Designing a nanobody against RraB

The target is the bacterial ribonuclease E inhibitor RraB: MTQTLNRLRKLQITDDEELKLEYFFYTNTQNKAAQLAAEMEKLHYTVKHGVSAGDKNLFIVTGWTTRMKMSDEIVRKWTNKMCETGYIFDCEFDGWETNPDQDDSE

The starting nanobody, numbered sequentially like the target, is: QVQLVESGGGLVQAGGSLRLSCAASGSTGSLNNMGWYRQAPGKQREVVATSHRYGYIKYADSVKGRFTISRDNDKNTVDLQMNNLKPEDTADYYCRAGASVSEYYYLAYWGQGTQVTVSS

Modelled complex:
């Protein structure tokens, strides 16, 4: 029983549909953010990083994955890998966002 | 279910200013990335500005220095102050917000758009 992607199923996005996910991490130094960003580039993800406008001790790393199938298992495994990668670089994985109406340029 | 309501669009002369507002309501949970996108006739939708809930802000190069995004996490609003408007800023402007579905997962919702027309 899978509720993680149930909202996508209601929008008629099947588990064979491939989407890019927008991912987010945060950390407390510029150096940690830059190291994680380099790691995301090795996965061929787009990545940007920078300091919070409201907290100069808070740095965000964000970007878009390559396309992946919207299977609950694939997304769960990917989420776990993002958490593990964040742990290695001392960056907190903050989650991911889907846009079911994305085009190929996102 | 989340609803986004835009306001503030209209007709303005080049060099003028407009302020767009977007309010999110419904089953929002926590909101993650909020922002403004635009689509001119015959063009693809493009990002204008986004604000992550922890304050990371991005702007399209074409609007840097002219547009300012701000958000109020208590009211679940995101605003776009548009200064020194140019005819090429003419577009439908759409609010987008990621609303929490579960731990780690946000789903993007879109408003229906507000028209901005900048006359020369």

All structures and outcomes here come from computation, not from experiment.

Q: The binder's Leu107, in CDR3, rests against target Leu11 and Pro100. Does Leu107Met disrupt association with the target?

A: Yes, predicted association is severely disrupted. No reliable pose emerges, but branched leucine may fit this hydrophobic patch better than flexible methionine.

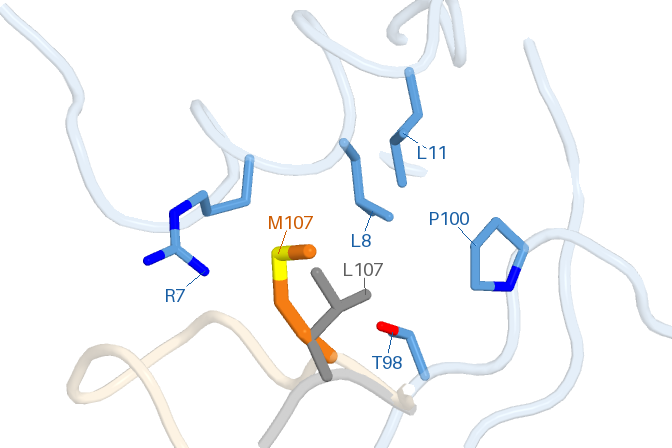
Leu107Met, overlaid on the earlier pose near target Leu11 and Pro100, with the old side chain gray, the new orange and target residues blue. Here and below, any dashes link polar atoms that lie close in one sampled model; a bond that most other predictions lack is treated as absent in the text.

Q: In CDR1, Asn32 grazes target Phe24, Asp94 and Glu97, while Asn33 hydrogen-bonds to Glu22 and touches Phe24. CDR2's Tyr56 covers target His49, Gly50, Ile60 and Thr62. After Asn32Ile, Asn33Tyr and Tyr56Leu, does the binder bind more or less avidly?

A: Far less avidly, the prediction suggests. The binder cannot be placed with confidence, and no single replacement can be blamed.

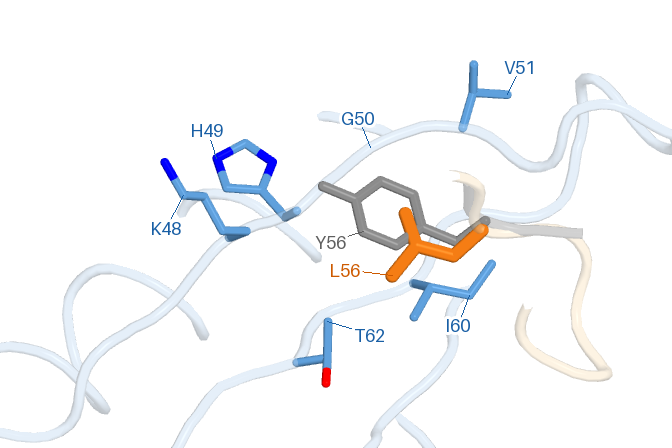
Tyr56Leu, overlaid on the earlier pose near target His49, Gly50, Ile60 and Thr62.

Q: CDR2's Gly55 makes a backbone hydrogen bond with target Ala53. What is the expected affinity change for Gly55Arg?

A: A large decrease, with no dependable pose. This close backbone approach may need glycine's small size or flexibility.

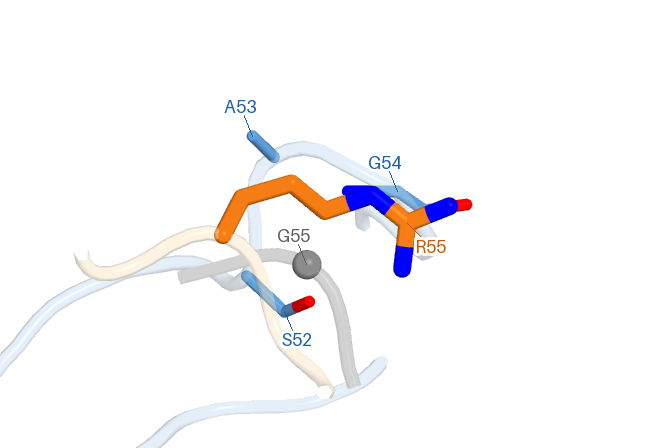
Gly55Arg beside target Ser52, Ala53 and Gly54.

Q: CDR3's Tyr105 touches target Thr4, Leu5, Trp96 and Thr98, hydrogen-bonding to the last. Does Tyr105Phe disrupt association?

A: No, predicted association is strongly promoted, making this the best design so far. Phenylalanine nestles against target Leu5, Leu8 and Trp96, and binder Asn32 gains a hydrogen bond to target Glu97. This greasy site probably prefers a ring without a hydroxyl.

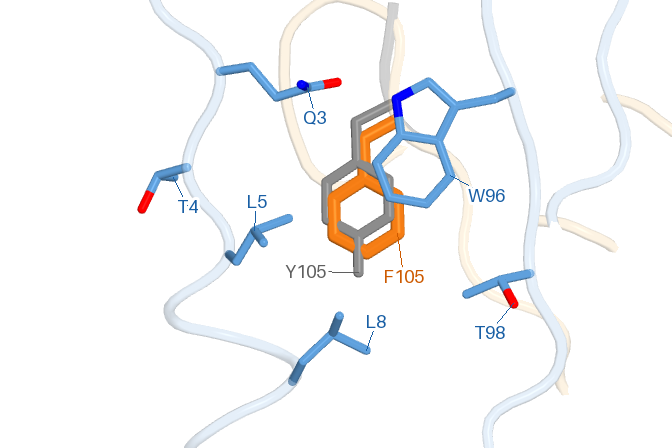
Tyr105Phe among target Leu5, Leu8, Trp96 and Thr98.

Q: Binder Asn33 holds target Glu22 and Phe24. In CDR3, Gly98 brushes target Glu97, and Ser102 brushes Gln3 and Thr4. After Asn33Pro, Gly98Leu and Ser102Asp, is binding more or less avid?

A: Far less avid, by prediction, and the pose is uncertain. Proline cannot donate asparagine's hydrogen bond, though either other replacement could also be responsible.

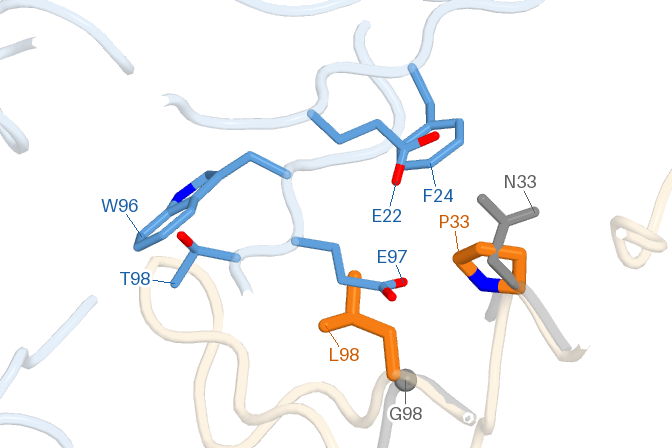
Asn33Pro and Gly98Leu, overlaid on the earlier pose near target Glu22, Phe24 and Glu97.

Q: In CDR3, Arg96 forms a salt bridge with target Glu97, and Glu103 hydrogen-bonds to target Thr2. What affinity change is expected for Arg96Lys with Glu103Asp?

A: None to speak of, so neither is kept. Lysine only skims target Glu22, Trp64 and Glu97, and aspartate makes no lasting contact. The original polar links appear dispensable.

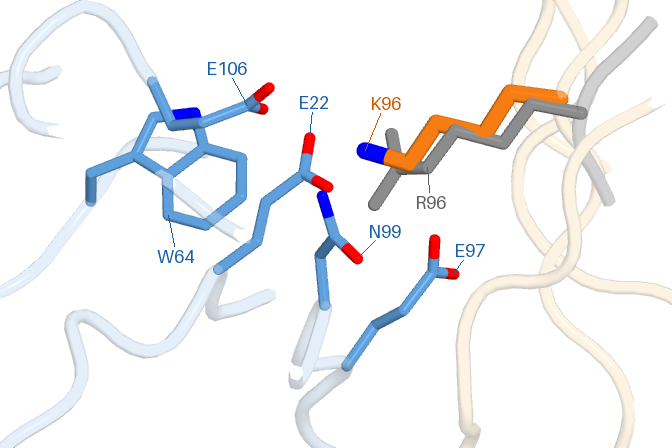
Arg96Lys near target Glu22, Trp64 and Glu97.

Q: Binder Tyr56 covers target His49, Gly50, Ile60 and Thr62, Glu103 bonds to target Thr2, and Phe105 meets target Leu5, Leu8 and Trp96. Do Tyr56Glu, Glu103Asp and Phe105Ile disrupt association?

A: Yes, predicted association is badly disrupted. The pose shifts: glutamate bonds to target Ala53's backbone, aspartate meets Tyr87, and isoleucine scarcely reaches Asn80 and Cys83. Losing two aromatic anchors at once is a plausible cause.

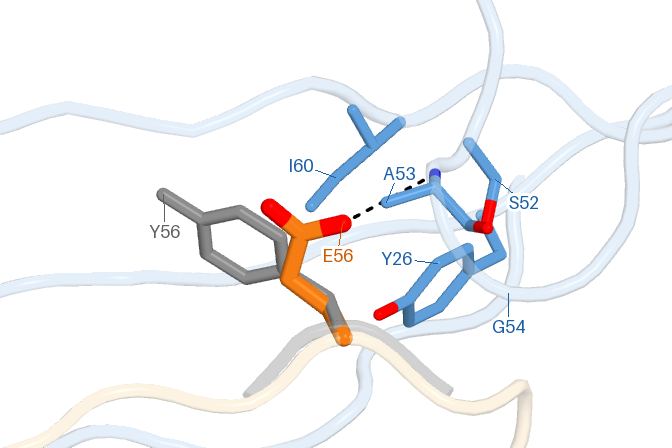
Tyr56Glu near target Ser52 and Ala53, with the old binder overlaid on the new pose.

Q: Binder Asn33 bonds to target Glu22, and Ser102 grazes target Gln3 and Thr4. CDR3's Ala108 pairs backbones with target Thr98 and touches Asn99. After Asn33Thr, Ser102Thr and Ala108Gly, is binding more or less avid?

A: Much less avid, the model suggests, with no trustworthy pose. Asn33 is again a suspect, but this trial does not isolate it.

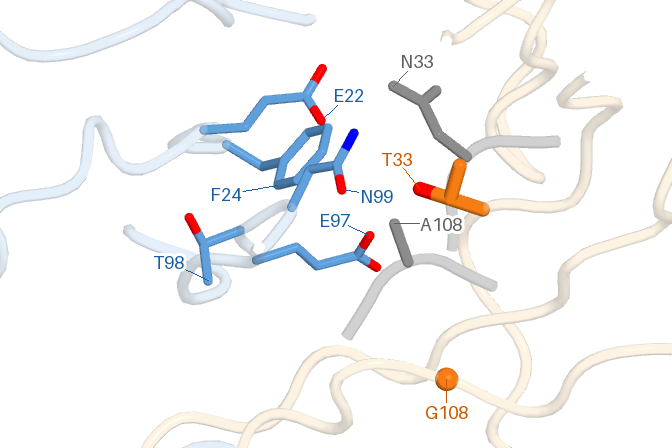
Asn33Thr and Ala108Gly near target Glu22, Phe24, Thr98 and Asn99.

Q: CDR2's Tyr54 lies against target Tyr26, Leu58 and Ile60, with a backbone hydrogen bond to Ser52. What is the expected affinity change for Tyr54Asp?

A: A decrease. Aspartate retains only the Ser52 and Ile60 contacts and sits near target Asp94, while binder Tyr104 loses target Thr79 and Cys83. Charge repulsion and reduced hydrophobic cover probably both hurt.

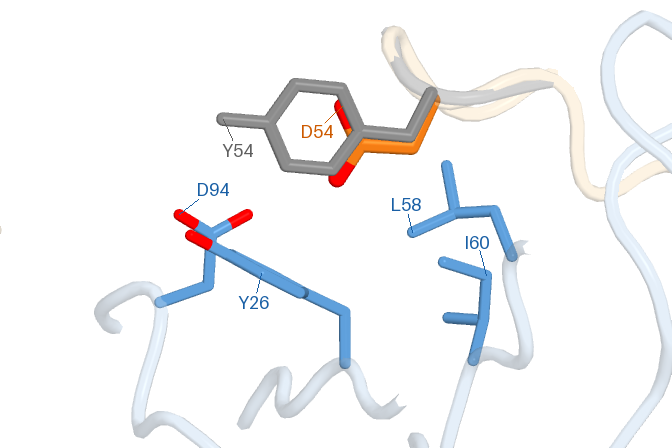
Tyr54Asp near target Tyr26, Leu58, Ile60 and Asp94.

Q: Binder Tyr54 occupies that same patch, and CDR2's Lys58 lightly contacts target Glu22 and Lys48. Do Tyr54Leu and Lys58Arg disrupt association?

A: No, predicted association is promoted, and both join the best design so far. Leucine keeps all of tyrosine's contacts, suggesting that an aliphatic side chain suffices. Arginine leans on target Lys48 despite their like charges. The contacts do not clearly explain the gain.

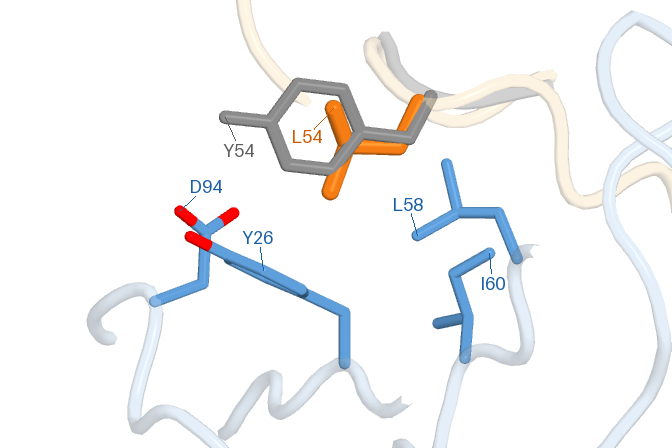
Tyr54Leu among target Tyr26, Leu58 and Ile60.

Q: Binder Ala108 touches target Glu97 and Asn99 and pairs backbones with Thr98. After Ala108Gly alone, is binding more or less avid?

A: Apparently neither; predicted binding looks unchanged, so alanine stays. The backbone bond survives. Binder Asn32 and Asn33 gain hydrogen bonds to target Glu97, perhaps offsetting the contacts that binder Leu107 and Trp110 lose with target Pro100 and Asn99.

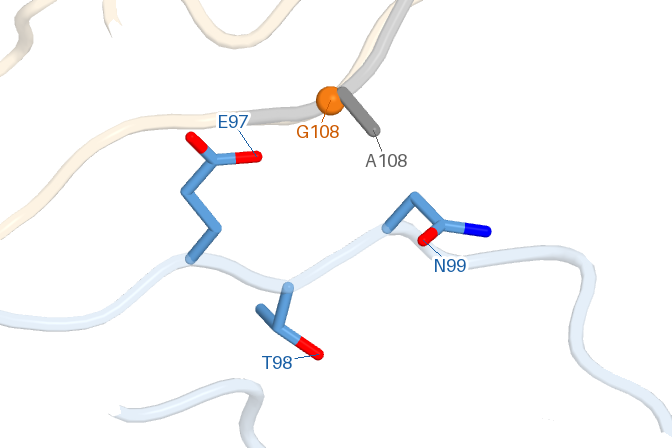
Ala108Gly beside target Glu97, Thr98 and Asn99.

Q: Binder Asn32 skims target Phe24, Asp94 and Glu97, while Phe105 sits against target Leu8 and Trp96. What affinity change is expected for Asn32Phe with Phe105Tyr?

A: A large decrease. The new phenylalanine presses on target Phe24, Asp94, Gly95 and Glu97, but binder Asn33 loses its bond to target Glu22. Tyrosine meets target Thr4, Leu5 and Trp96, missing Leu8. Restoring the hydroxyl probably undoes the earlier gain, though the bulk at 32 may contribute.

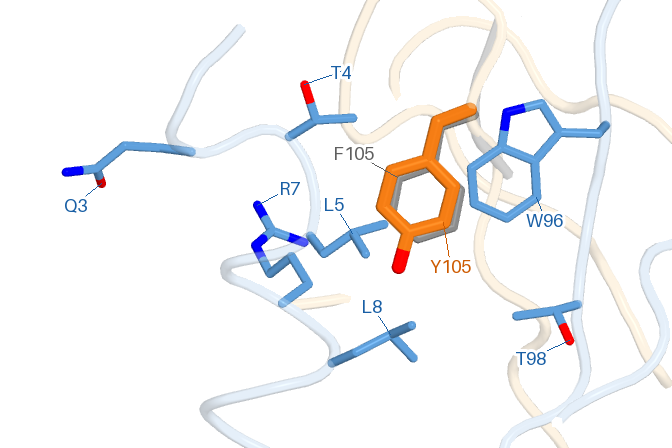
Phe105Tyr near target Thr4, Leu5, Leu8 and Trp96.

Q: Binder Arg96 forms salt bridges with target Glu22 and Glu97 and touches Trp64. CDR3's Ser100 has no stable contact, and Ala108 lies along target Glu97 to Asn99. Do Arg96Ile, Ser100Arg and Ala108Gly disrupt association?

A: No, predicted association is promoted, and all three enter the best design so far. Neither isoleucine nor the new arginine steadily touches the target. Glycine adds a backbone bond to target Asn99, binder Asn32 bonds to target Glu97, and binder Ile57 meets target Ala53. Since Ala108Gly alone was neutral, the gain probably involves the other replacements, perhaps through loop shape.

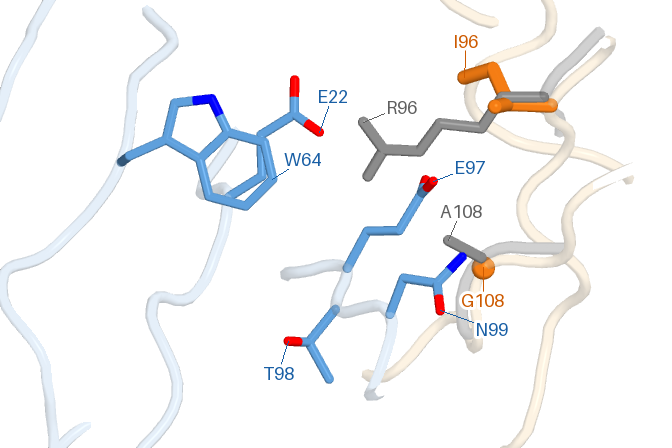
Ala108Gly and Arg96Ile near target Glu22, Trp64, Glu97, Thr98 and Asn99.

Q: CDR2's His52 rests on target Phe24. After His52Arg, is binding more or less avid?

A: Less avid, according to the prediction. Arginine keeps target Phe24 and adds a hydrogen bond to Tyr26 and a salt bridge with Asp94, while binder Ile57 loses target Ala53. The contacts explain this poorly; a larger side chain may unsettle the loop.

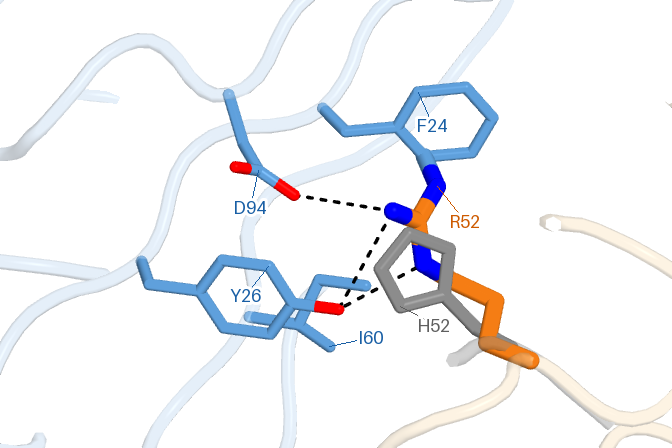
His52Arg near target Phe24, Tyr26 and Asp94.

Q: Binder His52 touches target Phe24, and Leu54 meets target Tyr26 and Ile60 while bonding to Ser52 through the backbone. What affinity change is expected for His52Tyr with Leu54Ile?

A: A decrease. Tyrosine spreads across target Phe24, Ile60 and Thr62, and isoleucine trades Tyr26 for Leu58. Binder Tyr56 loses target Thr62 and Ile57 loses target Ala53, so crowding within CDR2 is possible.

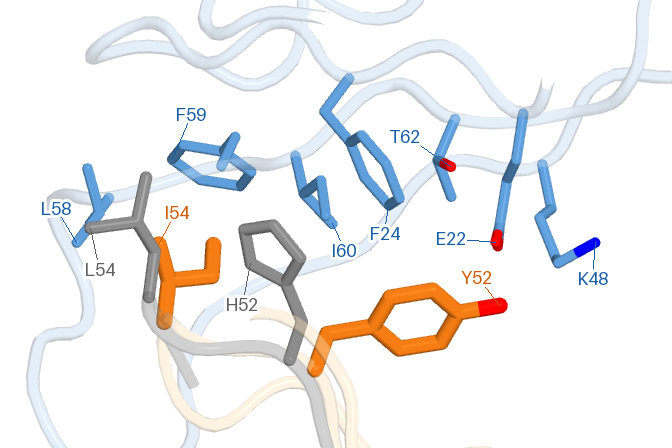
Leu54Ile and His52Tyr near target Phe24, Leu58, Ile60 and Thr62.

Q: Binder Asn33 holds target Glu22 and Phe24, CDR2's Arg53 forms a salt bridge with target Asp94, and Leu54 meets target Tyr26 and Ile60. Do Asn33Leu, Arg53Val and Leu54His disrupt association?

A: Yes, predicted association is greatly disrupted. Leucine only brushes target Glu22 and Glu97, and valine has no lasting partner. Histidine touches target Leu58 and Ile60 and bonds to Asp94, which probably cannot repay the lost polar links.

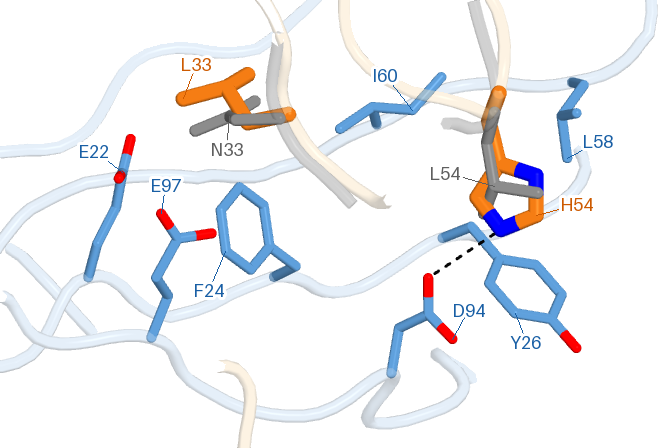
Leu54His and Asn33Leu near target Glu22, Leu58, Ile60, Asp94 and Glu97.

The best design overall, predicted to bind far better than the start, carries Tyr54Leu, Lys58Arg, Arg96Ile, Ser100Arg, Tyr105Phe and Ala108Gly: QVQLVESGGGLVQAGGSLRLSCAASGSTGSLNNMGWYRQAPGKQREVVATSHRLGYIRYADSVKGRFTISRDNDKNTVDLQMNNLKPEDTADYYCIAGARVSEYFYLGYWGQGTQVTVSS

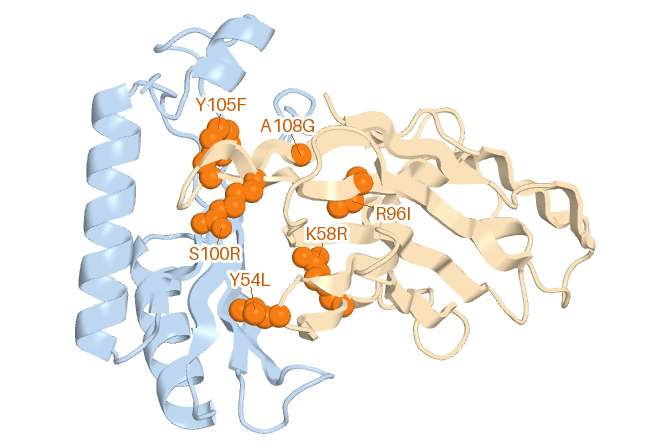
The final complex, with the target pale blue, the binder pale orange and the replaced side chains as orange spheres.

Q: What does this target want from a binder?

A: The predictions favor a CDR3 whose backbone at 104, 106 and 108 pairs with the target's Trp96 to Thr98 strand. Hydrophobic side chains flank that pairing: binder Tyr104 against target Thr79, Cys83 and Phe93, Phe105 against target Leu8 and Trp96, and Leu107 against target Leu11 and Pro100.

In CDR2, they favor histidine at 52, a hydrophobic residue such as leucine at 54 and glycine at 55. Binder Tyr56 over target Ile60, Arg53 paired with target Asp94, and Asn33 bonded to target Glu22 also look worth keeping, although each was replaced only alongside other residues. Salt bridges from binder position 96 appear unnecessary.

The predictions disfavor a hydroxyl on the ring at 105, methionine at 107, negative charge at 54, and larger side chains at 52 or 55, even when, as at 52, they add contacts.